Our target is a hydroxypyruvate isomerase from Alphaproteobacteria, or possibly one domain of it: MLFSANLGFLFRDRPLPEAVSAARRHGFDAVECHWPYDTPAEELRTALIDADFRMQGLNTRPGDVAAGEFGLAALPGAVDRARAAIDEAIAYAAAIGAGNVHVMAGRSDGGIAAEDTFRANLDHACRAAAERGLSILIEPINLRDVAGYHLSRAEHAAEIITALGHANLKMMFDCYHLQIMQGDLTRLFEKHAAMVGHVQIAAVPDRGEPDAGELNYPDLLAAILRAGFTAPVGAEYKPRSGDTEAGLGWLPAFRKIGDLA

We start from this 88-residue helical minibinder: GFELAKYEFAYYMLQEELDQIINIENSFNRRVEEKLGKEKAEELKEEYKDLIEDAKEVREKFEKGKYEEAKEEIEELFKEKQKILKKL

All the structures and binding effects we discuss are computed, and none is measured.

Helix 1 of the binder makes most of the contacts. Its F9, A10, M13 and L14 cover a target patch around V65, A66 and F70, while Y12 and E16 reach target D145 and K238. Further along, Q20, I24, S27 and R31 follow the target loop from R12 to P15, which K81 and L85 approach from helix 3. Each mutant is compared with the parent, meaning the best design so far.

## Mutant 1: A10L

Binder A10 rests against target A66. With leucine there, predicted affinity decreases, so we keep the parent. L10 still touches A66, but binder K71 loses its salt bridge to target D64. The likely lesson is that this spot has little room for a larger side chain.

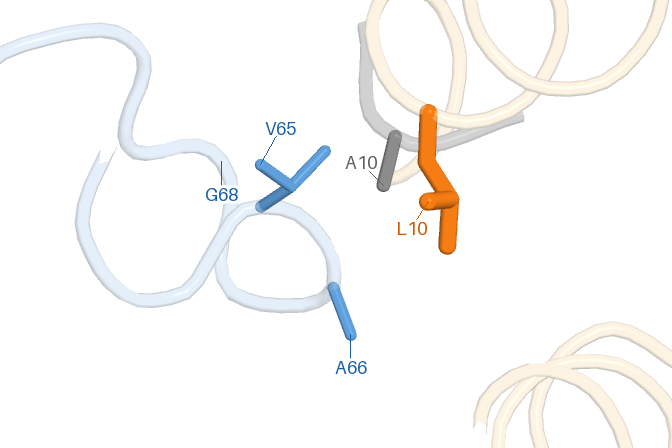
A10L near target V65, A66 and G68, with the old side chain gray, the new one orange and target residues blue. These views use one predicted model apiece and draw its polar contacts as dashes; the text follows the consensus of the predictions, so the two can differ.

## Mutant 2: S27A/K35Y

On helix 1, S27 hydrogen-bonds to target D13 and touches D243, and K35 pairs with target E18. Computed binding goes down, and both substitutions are dropped. A27 keeps its neighbors but has no hydroxyl to offer, and Y35 finds no lasting partner. Either lost polar interaction could be responsible.

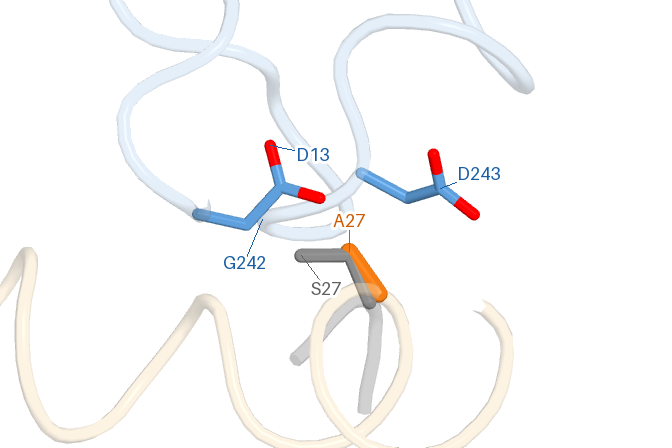
S27A beside target D13, G242 and D243.

## Mutant 3: K6A/L85F

Binder K6 only grazes target A67, whereas L85 lies against target D13, R14 and P15. Predicted affinity is essentially unchanged, and the parent stays. A6 remains peripheral and F85 covers the same residues as leucine, suggesting that extra hydrophobic bulk adds little there.

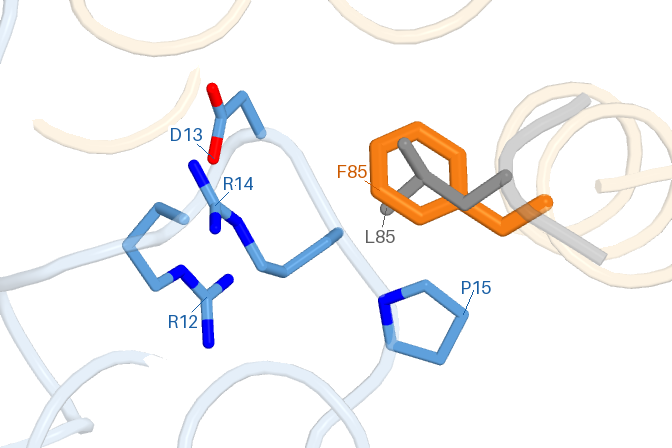
L85F alongside target R12, D13, R14 and P15.

## Mutant 4: F78L/K81R

Both positions are on helix 3, where F78 has no lasting target contact and K81 sits near the similarly charged target R12. The pair is computed to be favorable, and this becomes the parent. R81 now hydrogen-bonds to the backbone of R12, which may outweigh the repulsion. L78 stays off the target, but it could affect the binder's own packing, so we cannot divide the credit.

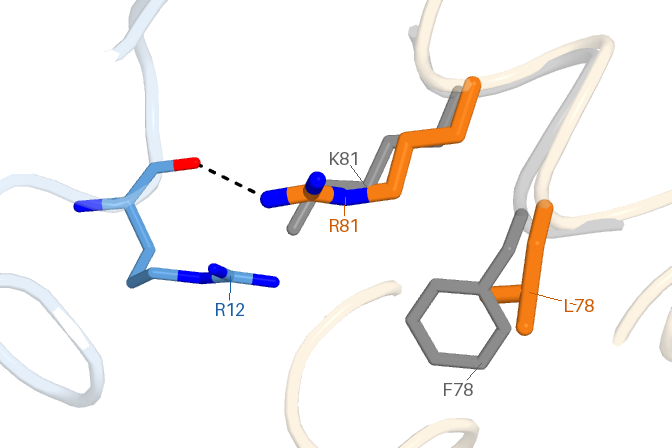
K81R and F78L, shown with target R12.

## Mutant 5: R81A/Q82Y

Binder R81 holds that backbone hydrogen bond, and its neighbor Q82 brushes target D38. Here predicted affinity decreases sharply, and we keep neither substitution. Y82 hydrogen-bonds to R12, but A81 no longer reaches the target, and binder Y12, Q20 and S27 each lose some packing. That fits a useful role for R81, although the tyrosine may also disturb the fit.

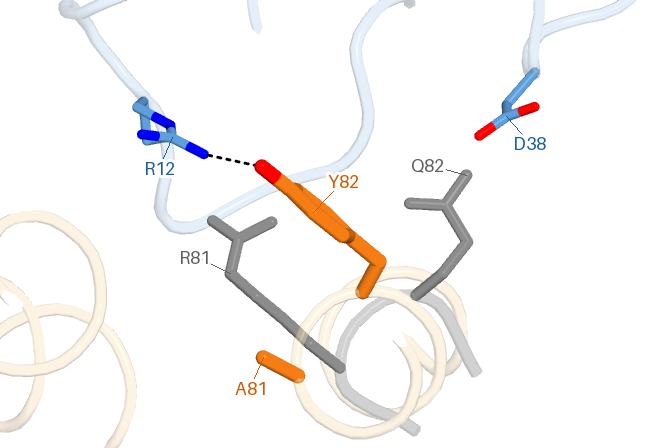
R81A and Q82Y with target R12 and D38.

## Mutant 6: K86R

Near the end of helix 3, K86 skims target P15. Computed binding holds steady with arginine, so the parent stands. R86 does form a salt bridge to target E43, but an exposed ion pair competes with water and may bring little net gain.

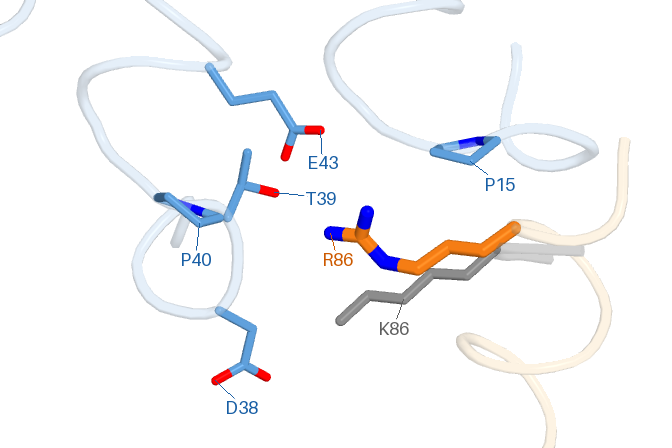
K86R with target P15, D38, T39, P40 and E43.

## Mutant 7: A5E

Binder A5, early in helix 1, makes no persistent contact with the target. The substitution is computed to be neutral and is not carried forward. E5 only just reaches target R107, probably too loosely for the opposite charges to matter.

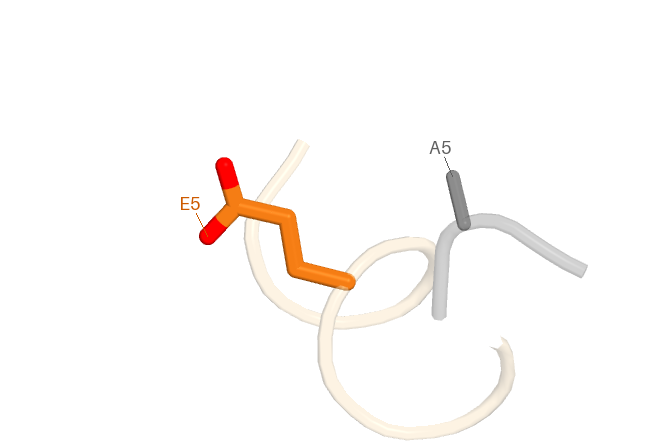
A5E, with the parent overlaid on the mutant's pose and no target residue near enough to draw.

## Mutant 8: K56E

K56 sits on the binder's helix 2, without a regular partner on the target. Reversing its charge is computed to be strongly unfavorable, and the parent is retained. The mutant has no reliably predicted binding pose. The contacts do not explain this, so we should be wary of drawing a rule from it.

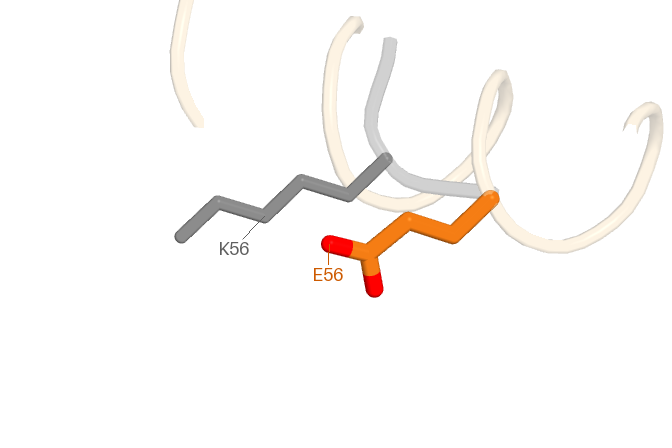
K56E, with the mutant overlaid on the parent's pose and no target residue near enough to draw.

## Mutant 9: A10K/K35V

Binder A10 faces target A66, and K35 is the lysine that pairs with target E18 in the starting design. Computed binding goes down steeply, so both substitutions are discarded. With no trustworthy pose, we have no new contacts to read. Lysine may be too large for position 10, as leucine seems to be, and valine cannot form a salt bridge, but the effects are not separable.

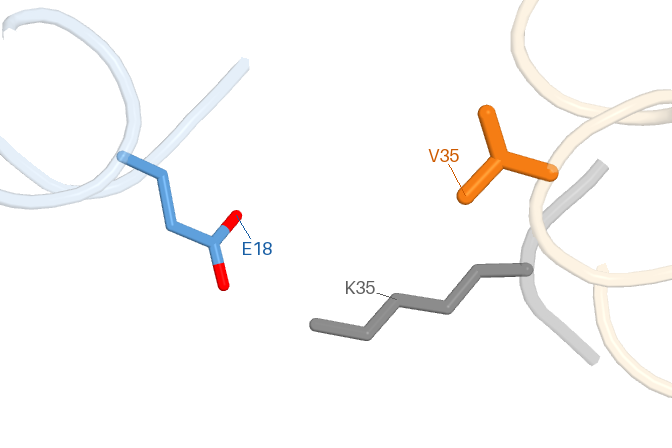
K35V near target E18, with the mutant overlaid on the parent's pose.

## Mutant 10: F9T/K71R

The ring of binder F9 nestles among target G68, F70, R107 and V146, while K71 on helix 3 leans on target A66. Predicted affinity decreases, and the parent is unchanged. T9 keeps R107 and V146 but loses G68 and F70. R71 forms a salt bridge to target D64 and adds contact with A67, so the lost aromatic packing is the likelier cause.

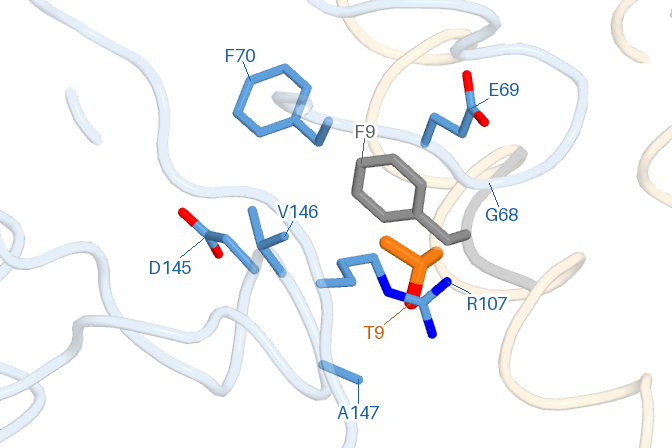
F9T among target G68, F70, R107, V146 and their neighbors.

## Mutant 11: I24V

In the middle of helix 1, I24 presses against target D13. With valine, predicted affinity increases, and we have a new parent. V24 still touches D13, while binder R31 trades packing on that residue for a hydrogen bond to its backbone. Removing a methyl group may let the helix settle better against the loop.

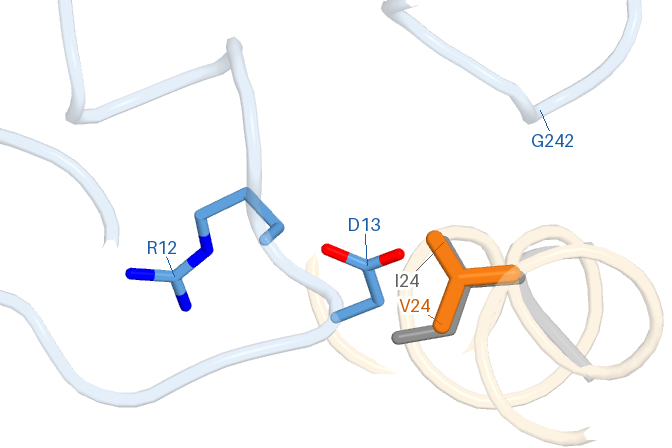
I24V next to target R12, D13 and G242.

## Mutant 12: A10L/E16M

Binder A10 contacts target A66, and E16 forms a salt bridge with target K238. This combination is computed to be highly unfavorable and is set aside. L10 stays on A66, and M16 touches target F9 and K238 without the complementary charge. Binder E17 also loses a salt bridge to target R12. A10L lowers predicted affinity by itself in an earlier parent, and removing the acid plausibly adds to the cost.

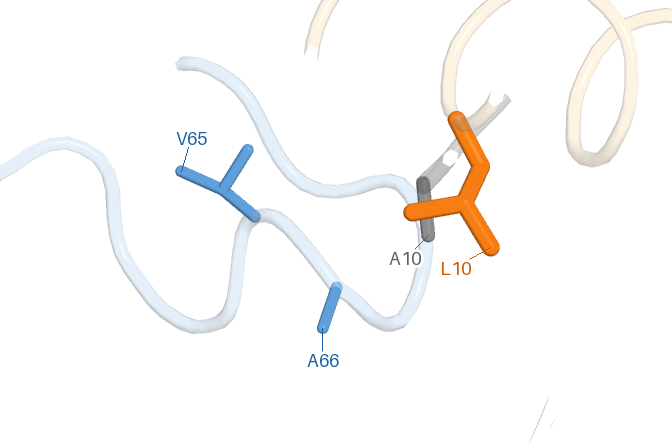
A10L beside target V65 and A66.

## Mutant 13: Y12W/L85N

Binder Y12 lies against target D145 and hydrogen-bonds to it, and L85 covers target D13, R14 and P15. There is a large decrease in predicted affinity, so we stay with the parent. W12 touches D145 without the hydrogen bond, and N85 retains only P15. Since phenylalanine appears tolerated at 85, a small polar residue may cover this loop too poorly, though the tryptophan could contribute.

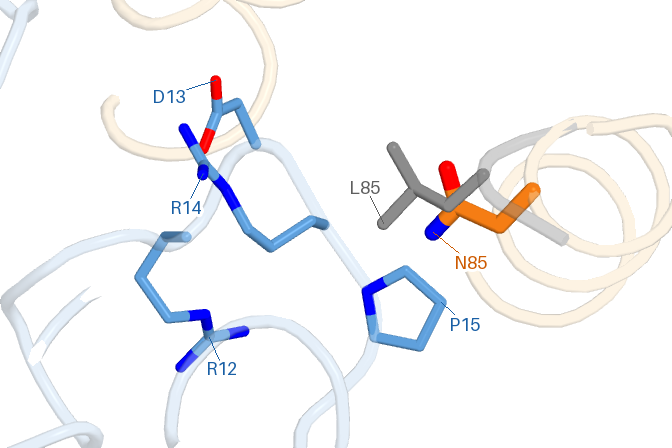
L85N with target R12, D13, R14 and P15.

## Mutant 14: Q20D/K56E

Binder Q20 hydrogen-bonds to target R12 and the backbone of G8, while K56 remains off the interface. Computed binding goes up, and both substitutions are kept. D20 forms a salt bridge with R12, and binder Y12 loses its hydrogen bond to D145. E56 makes no lasting contact and is computed to be unfavorable alone in an earlier parent. The new charge pair is therefore the likelier explanation, although Q20D is never tested separately.

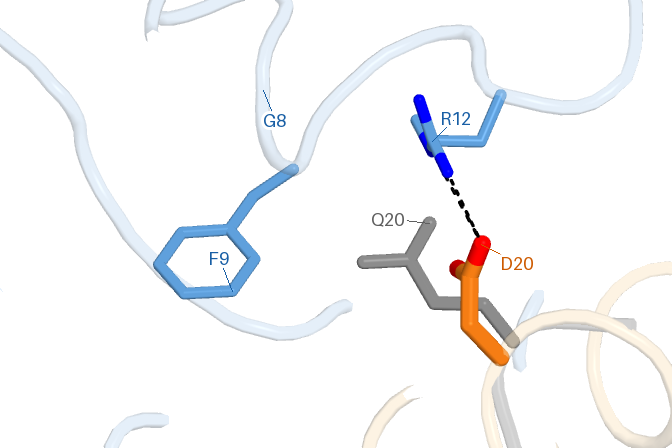
Q20D with target G8, F9 and R12.

## What the target wants

The best design overall carries Q20D/I24V/K56E/F78L/K81R: GFELAKYEFAYYMLQEELDDIINVENSFNRRVEEKLGKEKAEELKEEYKDLIEDAEEVREKFEKGKYEEAKEEIEELLKERQKILKKL

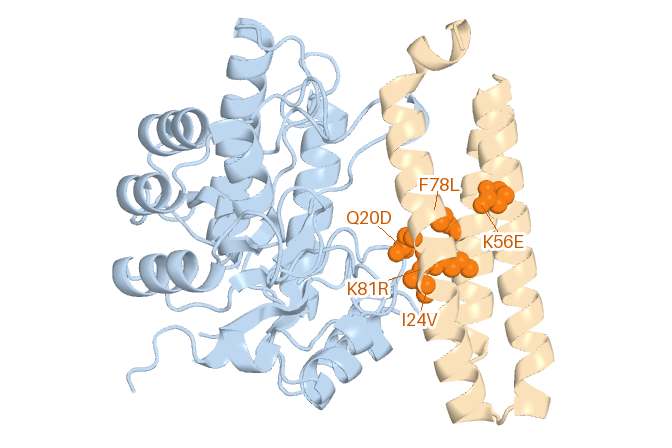
The final complex, with the target pale blue, the binder pale orange and side chains that differ from the start as orange spheres.

Its predicted affinity is far higher than the starting design's, and its interface is modelled with confidence.

On the target patch around A66 and F70, the predictions favor an aromatic residue at binder position 9 and a small one at 10, with M13 packing alongside. Along the target's R12 to P15 loop, they favor an acid at 20, a compact valine at 24, arginine at 81 and a sizable hydrophobic residue at 85. Only the valine's benefit is isolated by a single substitution.

The predictions also support keeping binder Y12 against target D145, E16 paired with K238, and S27 hydrogen-bonded to D13. Binder R30, R31 and K71 supply positive charge for target D243, E18 and D64, though their individual worth is untested. The changes to avoid are those that accompany lower predicted affinity: enlarging position 10, shrinking 9, 81 or 85, and removing polar groups at 16, 27 or 35. New charges at the rim, as at 5 and 86, bring no computed gain.